Redesigning a minibinder against a SAM-dependent methyltransferase

The binder covers a broad surface of a SAM-dependent methyltransferase from Phycisphaerales: an exposed strand near the amino terminus, the proline-rich loop after it, and a neighboring patch of helices and loops with both nonpolar and charged side chains.

Target sequence: MPTAELSRVPSGVMPNPTIPPPPGRGGDLDAWLDRFEAIYRDAAGDVGRIPWAHAQPCPWLITWLNAEAPNLVRAGARAAVVGCGLGQDACALLERGYEVTAFDACASAIDWAKALHPDAADAFFQADLLNLPGRLIGRFDLVVEVHTIQSVPPACWGRLADGMVSLLSHRGVLVAIARGREEGAAGAGSEGPPWPLTKRELTGLMTDRGLAPVRPLDAFTDESANPALRLRGAFKRV

Starting minibinder, 80 residues long: QDVVIEFNNIPPELVLKFRLFVEEEVSELLKDDEDDDLIISIWTSLEERSVIIRMDEEVFEKFKKNGLIEKLMKYLEERA

Here is the predicted structure of the unmutated complex.
């Protein structure tokens, strides 16, 4: 028989009794998010001190936006960019006519993104995927996730994915882009960030939350100077 | 203080459908709210057969005022 149990916790504290904090590397999720905030703050406007920062939007997002998004997402759709960092991906969506809401848990990243993109500043705000403003639930026909899940330890992935999926409208599409690893490769607990995902792991995070891939995920090695396995997938509610 | 509601012992085939129902009801409840301080989180565990909702007290008052807790339990009871 289904039951409902109600409790009260201090504001800002993660519900603890039924979801224990992950053990080990980097500590709990709050400590890891504080570490990211410190990296942005301590960079003091120097992009070269941000290990994951790039001057350009993600090229694999751009190819997907050009080639596939028009067949999956209406023109001018409401789009969320989760973990937006310095805002390059969000600006790429704005240039294509989407109504963009872009957020990151790191306040310093948002302040910086607004300074880098003053004409787009209203699209950016600080928010935490684990504690979303209620007005965002179910609002977005497109949710863009680029390297955000893998920025935290694997034990935290499910909760981030829950936040991302909760943003989707009934007919929404989630696109995810990640550093990948081969199925069966050792090192699922390897040091990160990033913690590379397999296709099965990325797909499972989404299917466990009621989404299905619109087609088989892409897995490819880019031909840049720093080659790595990349995954790209688009998911819809089933 | 934040309020946590844990829906447990959900039939396995209903967990994801119930999650979607929760998301749709929350979206409708809060559709006209402009206040970014009204916080909510929705979590699902297929393994634990549970859906967990965490919200601030003001969102919980809206849940109560609109009978949403009863509506969510009725959904489960009618289909369990």
């Amino acid at each position: 028989m289904p039951t409902a149990e109600l409790s009260r916790v201090p504001s800002g504290v993660m519900p603890n009794p039924t979801i224990p904090p992950p053990p080990g590397r980097g500590g709990d999720l709050d400590a890891w998010l504080d570490r990211f905030e410190a990296i942005y703050r301590d960079a003091a406007g120097d992009v070269g001190r941000i290990p994951w920062a790039h001057a350009q939007p993600c090229p694999w997002l751009i190819t997907w936006l050009n080639a596939e998004a028009p067949n999956l997402v209406r023109a001018g759709a409401r789009a969320a960019v989760v973990g937006c960092g310095l805002g390059q991906d969000a600006c790429a969506l704005l240039e294509r006519g989407y109504e963009v809401t872009a957020f990151d848990a790191c306040a310093s990243a948002i302040d910086w993104a607004k300074a880098l993109h003053p004409d787009a500043a209203d699209a950016f705000f600080q928010a935490d995927l684990l504690n979303l403003p209620g007005r965002l639930i179910g609002r977005f026909d497109l949710v863009v996730e680029v390297h955000t899940i893998q920025s935290v330890p694997p034990a935290c992935w499910g909760r981030l994915a829950d936040g991302m999926v909760s943003l989707l409208s009934h007919r929404g599409v989630l696109v995810a882009i990640a550093r990948g690893r081969e199925e069966g490769a050792a090192g699922a607990g390897s040091e990160g960030p990033p913690w590379p995902l397999t296709k099965r792991e990325l797909t499972g995070l989404m299917t466990d939350r009621g989404l299905a891939p619109v087609r088989p995920l892409d897995a490819f090695t880019d031909e840049s100077a720093n080659p790595a396995l990349r995954l790209r997938g688009a998911f819809k509610r089933v | 203080q934040d309020v946590v509601i844990e829906f447990n012992n959900i039939p396995p085939e209903l967990v994801l459908k119930f999650r979607l129902f929760v998301e749709e009801e929350v979206s409708e409840l809060l559709k006209d709210d402009e206040d970014d301080d009204l916080i909510i989180s929705i979590w699902t565990s297929l393994e634990e057969r549970s859906v967990i909702i965490r919200m601030d007290e003001e969102v919980f008052e809206k849940f109560k005022k609109n009978g949403l807790i009863e509506k969510l339990m009725k959904y489960l009871e009618e289909r369990a």

Every structure and every change in binding described here is a computed prediction, unconfirmed by measurement. Each variant is made from the parent, meaning the best design so far, and compared with it. All replacements are in the binder.

1. What happens with V26F+I40L, when the binder's helical Val26 and strand residue Ile40 both rest against target Ile137? The variant is predicted to bind far more weakly, and the parent stays. Phe26 finds no lasting contact with the target, while Leu40 keeps both the Ile137 contact and a backbone hydrogen bond to target Leu132. The ring may be too bulky for valine's place, though either replacement could be responsible.

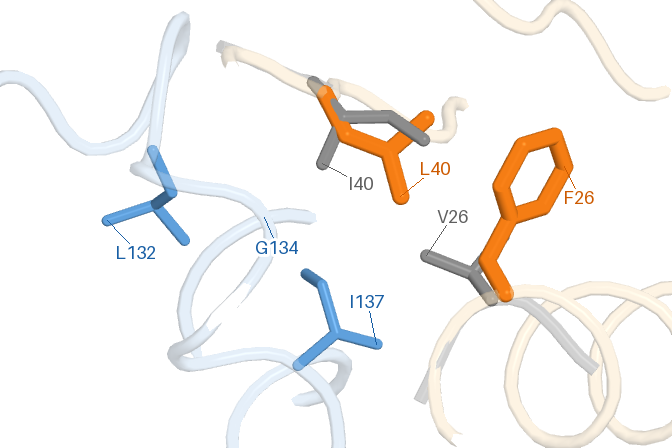
V26F+I40L near target Leu132, Gly134 and Ile137, with old side chains gray, new ones orange and target residues blue. In every panel, a dashed line is a polar contact in that particular model; some don't hold up in repeat predictions, and the text doesn't count them.

2. Binder Glu24 grazes target His170, and binder Ile39 lies against target Asn131 and Leu132, so how does E24H+I39L fare? The calculation favors it, and it becomes the parent. His24 has no steady partner, whereas Leu39 keeps the old contacts and adds target Pro133. Leucine's shape may suit this loop better, but the two replacements are not tested apart.

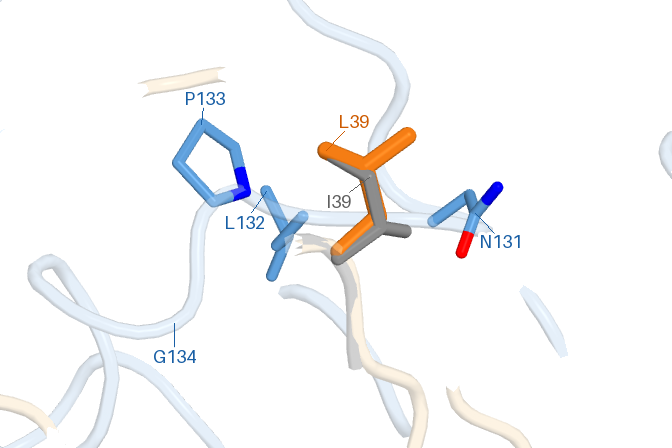
I39L beside target Asn131, Leu132 and Pro133.

3. What about I40L+E57M, which alters the side chain on target Ile137 and a glutamate salt-bridged to target Arg8? This is expected to be a weaker binder and is dropped. Leu40 again preserves its contacts, but Met57 has no lasting hold, and binder Val3 loses touch with target Leu6 and Arg8. The missing charge pair is a plausible cause, although Leu40 may contribute.

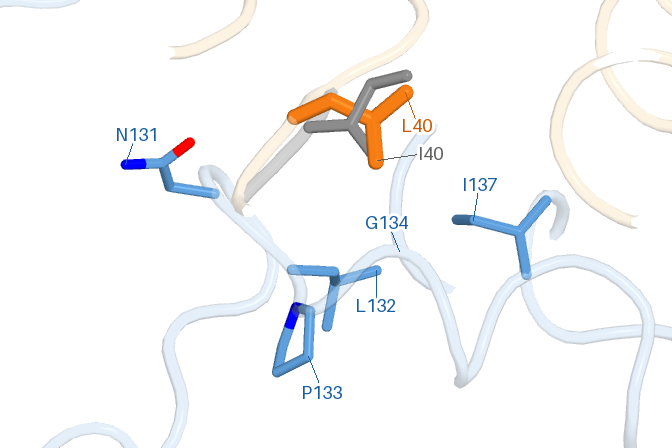
I40L with target Leu132, Gly134 and Ile137.

4. Does I5V+L16N matter, given that binder Ile5 only brushes target Ala4 and Glu5, while binder Leu16 leans on target Arg209 and Gly210? Predicted binding is about the same, so the parent stands. Val5 remains marginal, and Asn16 keeps leucine's contacts while hydrogen bonding to the backbone of target Asp208. The new bond may only repay the cost of taking an amide out of water.

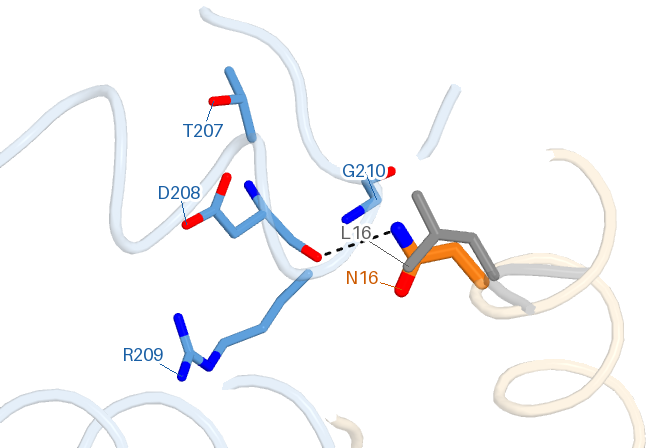
L16N beside target Asp208, Arg209 and Gly210.

5. Binder Asn8 pairs its backbone with target Thr3, and binder Glu23 touches target Ser166 and forms a salt bridge with target Arg237. What does N8W+E23H do? It is predicted to be harmless, but brings no gain and is not kept. Trp8 retains the backbone bond and reaches target Glu5. His23 hydrogen bonds to target Arg237 and the Leu168 backbone, which may make up for the salt bridge.

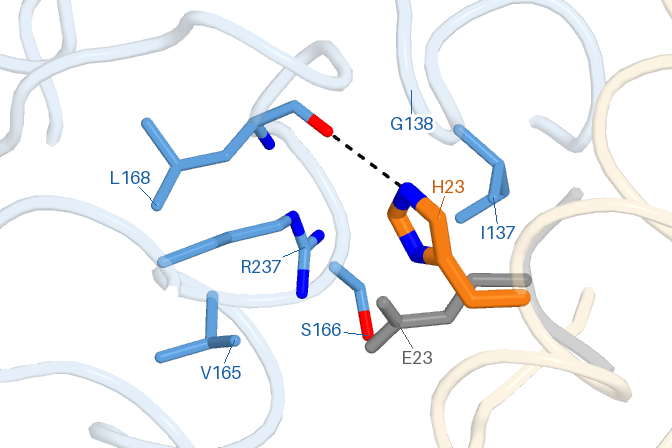
E23H among target Ser166, Leu168 and Arg237.

6. How should I40V+L46E turn out, with binder Ile40 against target Ile137 and the binder's loop residue Leu46 against target Asp208? By the model, this variant is less likely to bind, and it is set aside. Val40 keeps the same partners with a smaller side chain, while Glu46 puts a negative charge beside the aspartate. Repulsion is a reasonable explanation, as is a looser fit at position 40.

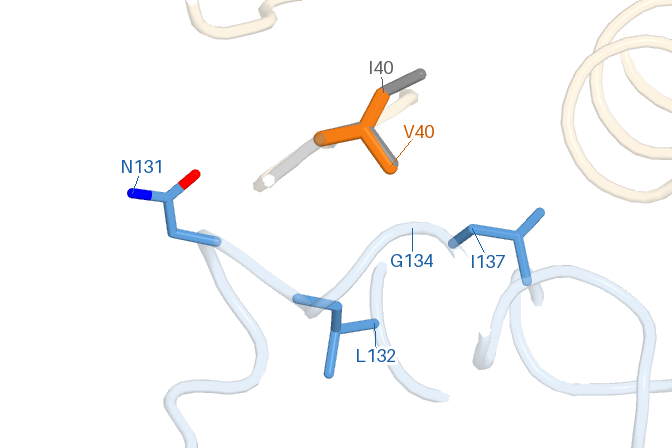
I40V near target Leu132, Gly134 and Ile137.

7. What follows from E23Q+E34D, which neutralizes the partner of target Arg237 and shortens a loop residue that skims target Arg135? The calculation finds little difference, leaving the parent in place. Gln23 hydrogen bonds to target Arg237 and to the backbones of Ser166 and Leu168, and Asp34 stays peripheral. As with histidine, position 23 appears able to do without a negative charge.

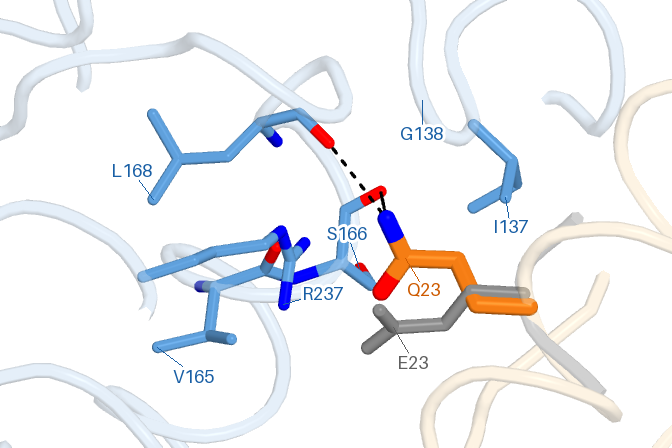
E23Q with target Ser166, Leu168 and Arg237.

8. Suppose two side chains are shortened in Q1N+L30V, where binder Gln1 touches target Val9 and binder Leu30 covers target Gly134. What then? The pair is predicted to be harmful and is discarded. Both new residues keep those partners, so the contacts do not explain the result. Valine's lower preference for helices could matter at position 30.

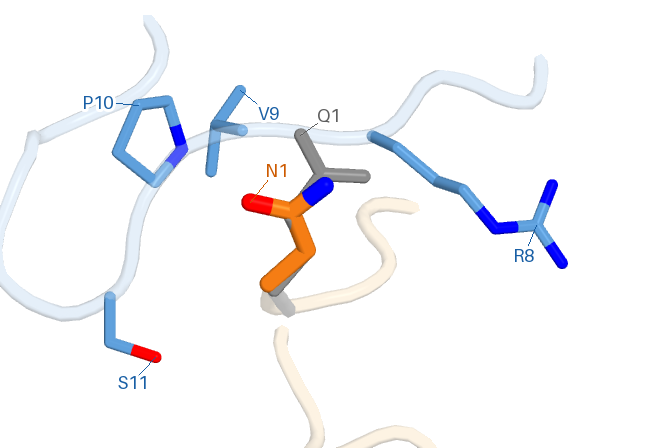
Q1N alongside target Arg8, Val9, Pro10 and Ser11.

9. How do the aromatic rings of D2Y+L46F compare with binder Asp2, hydrogen bonded to target Ser11, and binder Leu46, resting on target Asp208? They are disfavored by the calculation, and the parent remains. Tyr2 keeps a backbone bond to target Val9 but loses Ser11, while Phe46 still meets Asp208. Binder Val3 and Val4 also shed contacts, suggesting that tyrosine unsettles the first strand, although Phe46 cannot be cleared.

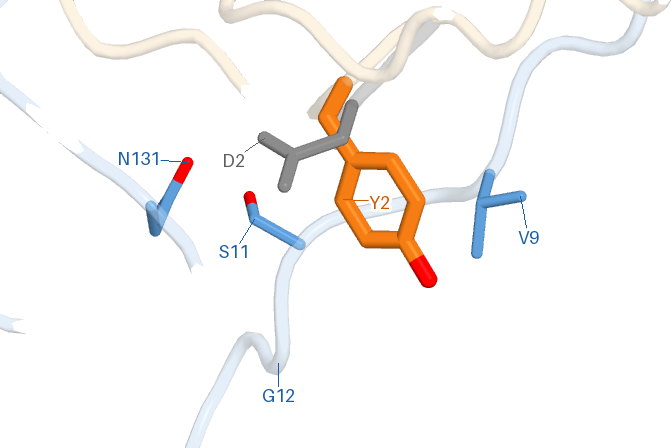
D2Y near target Val9, Ser11 and Gly12.

10. With binder Glu23 salt-bridged to target Arg237 and binder His24 lacking a steady partner, what comes of E23I+H24D? The variant is predicted to bind more tightly and becomes the parent. Ile23 settles against target Val165 and Ser166, and Asp24 takes over the salt bridge. Nearby, binder Leu16 and Arg19 gain contacts. The helix seems to benefit from adding nonpolar contact while preserving the charge pair, though neither replacement can be credited alone.

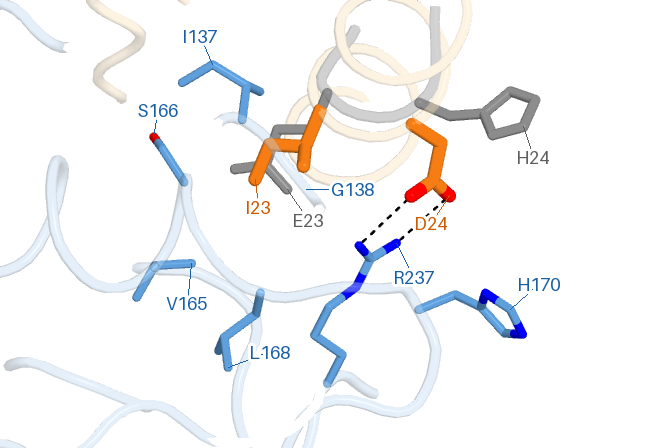
E23I+H24D among target Val165, Ser166 and Arg237.

11. What is the effect of N9G+L20F, where binder Asn9 lightly meets the target's first three residues and binder Leu20 lies on target Gly210 and Arg237? Expected binding hardly moves, and the parent is retained. Gly9 stays at the fringe. Phe20 reaches target Val165, but binder Ile23 loses that same contact, so the ring may simply trade one interaction for another.

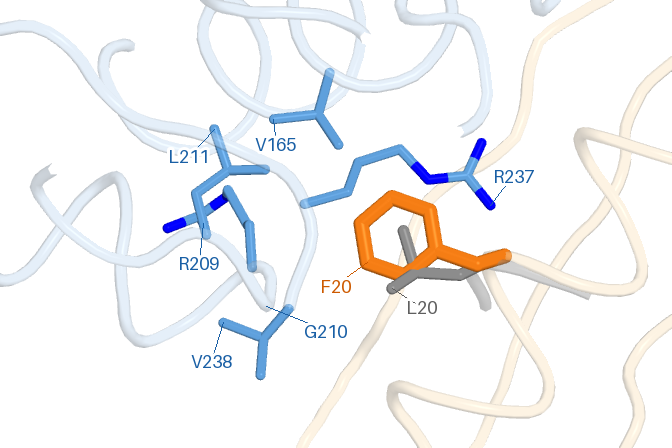
L20F beside target Val165, Gly210 and Arg237.

12. Binder Leu30 covers target Gly134, and binder Glu57 pairs with target Arg8. Where does L30R+E57I lead? It is expected to be a much weaker binder and is not carried forward. Arg30 still meets Gly134, but Ile57 only grazes Arg8, and binder Val3 loses that arginine too. The broken salt bridge echoes E57M and probably costs something. Yet the earlier variant that replaces Leu30 also fares worse, so both positions may matter.

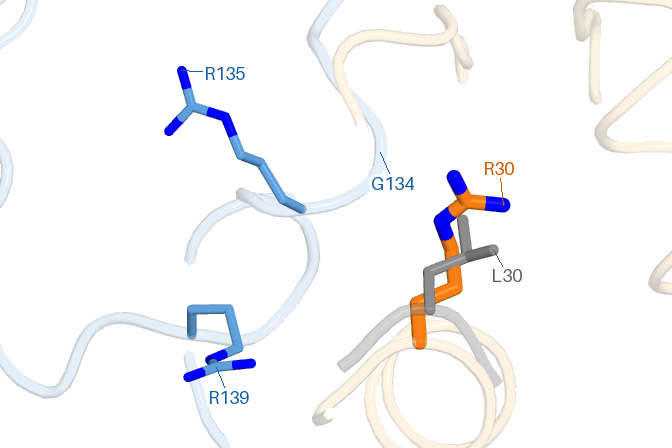
L30R with target Gly134, Arg135 and Arg139.

13. How does the model judge N8K+L20F, which changes the asparagine backbone-bonded to target Thr3 and the leucine on target Gly210 and Arg237? The variant is about as likely to bind as the parent, which stays. Lys8 keeps the backbone bond and forms a salt bridge with target Glu5, and Phe20 adds target Val165. Nothing is lost elsewhere this time, so the contacts leave the lack of gain unexplained, and a trade with binder Ile23 cannot be the whole story for Phe20.

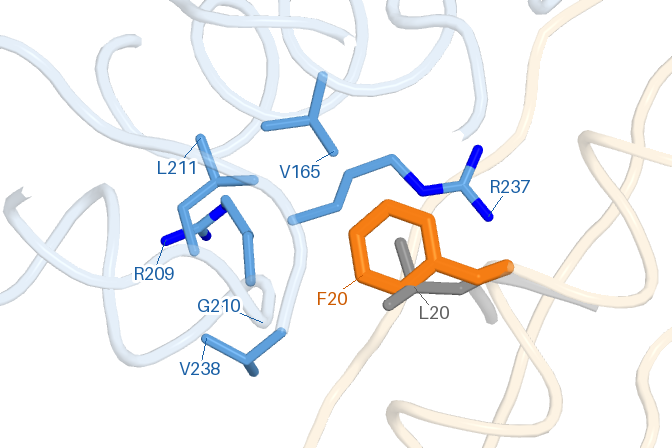
L20F near target Val165, Arg209, Gly210 and Arg237.

14. Binder Arg19 has a salt bridge to target Asp162, touches Val165, and hydrogen bonds to Ser166 and the backbones of Asp162 and Arg209. What does N8K+R19L do, replacing it along with the backbone partner of target Thr3? The pair is predicted to be harmless, without displacing the parent. Leu19 touches only target Arg209, and Lys8 meets target Glu5 without a salt bridge. Arginine's network may be worth less than it looks, perhaps because water serves those groups nearly as well.

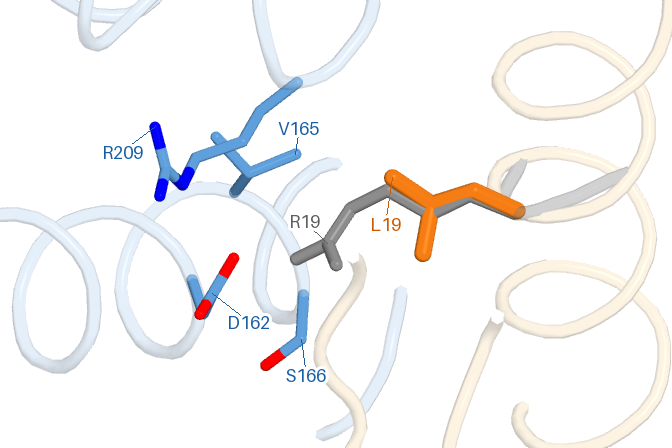
R19L among target Asp162, Val165, Ser166 and Arg209.

15. What of Q1M+N9G, when binder Gln1 now touches target Arg8 and bonds through its backbone to Ser11, and binder Asn9 skims the target's amino terminus? The calculation has no real preference, so the parent holds. Met1 spreads across target Arg8, Val9 and Pro10 without the Ser11 bond, and Gly9 remains marginal. A chain end may be too mobile for extra contact to count for much.

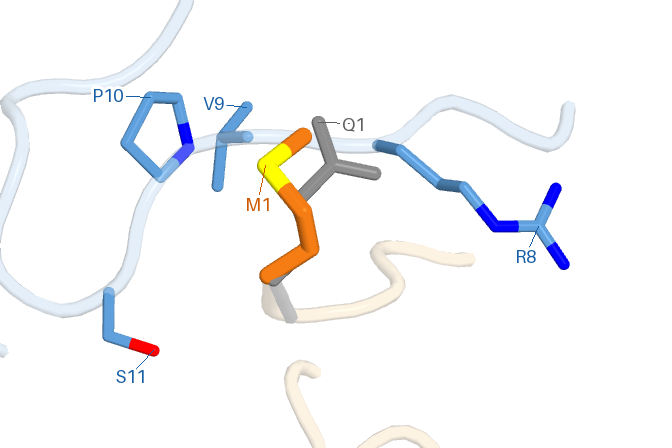
Q1M alongside target Arg8, Val9, Pro10 and Ser11.

16. Binder Glu6 pairs its backbone with target Glu5, bringing two negative charges close. How does Q1M+E6K fare, reversing that binder charge and replacing the glutamine on target Arg8? Predicted binding is essentially unchanged, and the variant is not adopted. Lys6 keeps the backbone bond and touches target Pro20, while Met1 covers target Arg8 through Pro10 and retains the Ser11 bond. The repulsion was probably mild, perhaps screened by water.

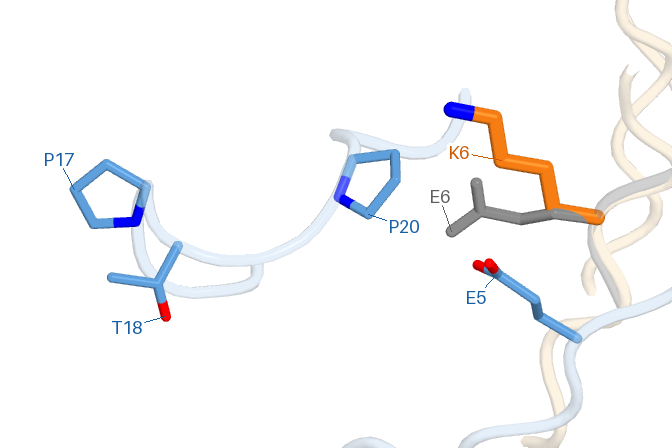
E6K near target Glu5, Thr18 and Pro20.

The best design overall comes from E24H+I39L followed by E23I+H24D. It differs from the start by E23I+E24D+I39L and is predicted to bind far more tightly, with a confidently modelled interface.

Final sequence: QDVVIEFNNIPPELVLKFRLFVIDEVSELLKDDEDDDLLISIWTSLEERSVIIRMDEEVFEKFKKNGLIEKLMKYLEERA

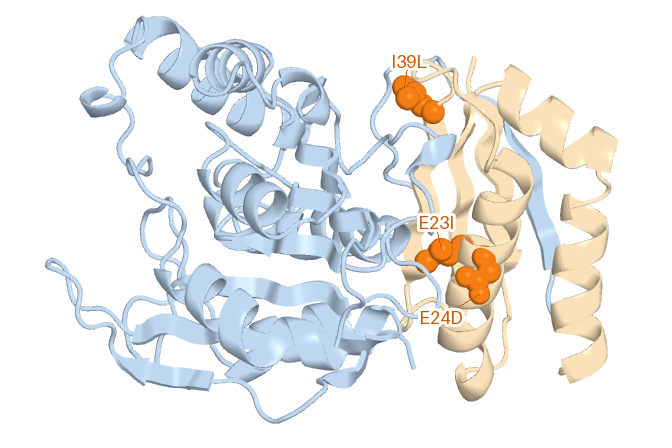
The whole final complex, with the target pale blue, the binder pale orange and side chains that differ from the start as orange spheres.

What, then, does this target want? The predictions favor a binder built on two stretches of backbone pairing: binder residues 2, 4, 6 and 8 along the target's amino-terminal strand, and residues 38 and 40 against target Gly134 and Leu132. They favor leucine at binder position 39, reaching target Pro133, and a nonpolar side chain at 23 against target Val165, combined with aspartate at 24 for target Arg237.

They also favor keeping the binder's Val26 and Ile40 on target Ile137, Leu30 over target Gly134, Leu46 beside target Asp208, Asp2 bonded to target Ser11, and Glu57 paired with target Arg8. Each of these preferences is inferred from paired replacements. Binder positions 5, 6, 8, 9, 16, 19 and 20 tolerate the alternatives tried, but added contacts there bring no predicted gain. The calculations argue against aromatic rings at 2, 26 and 46, an acid next to target Asp208, reshaping positions 30 and 40, and leaving target Arg8 without its acidic partner.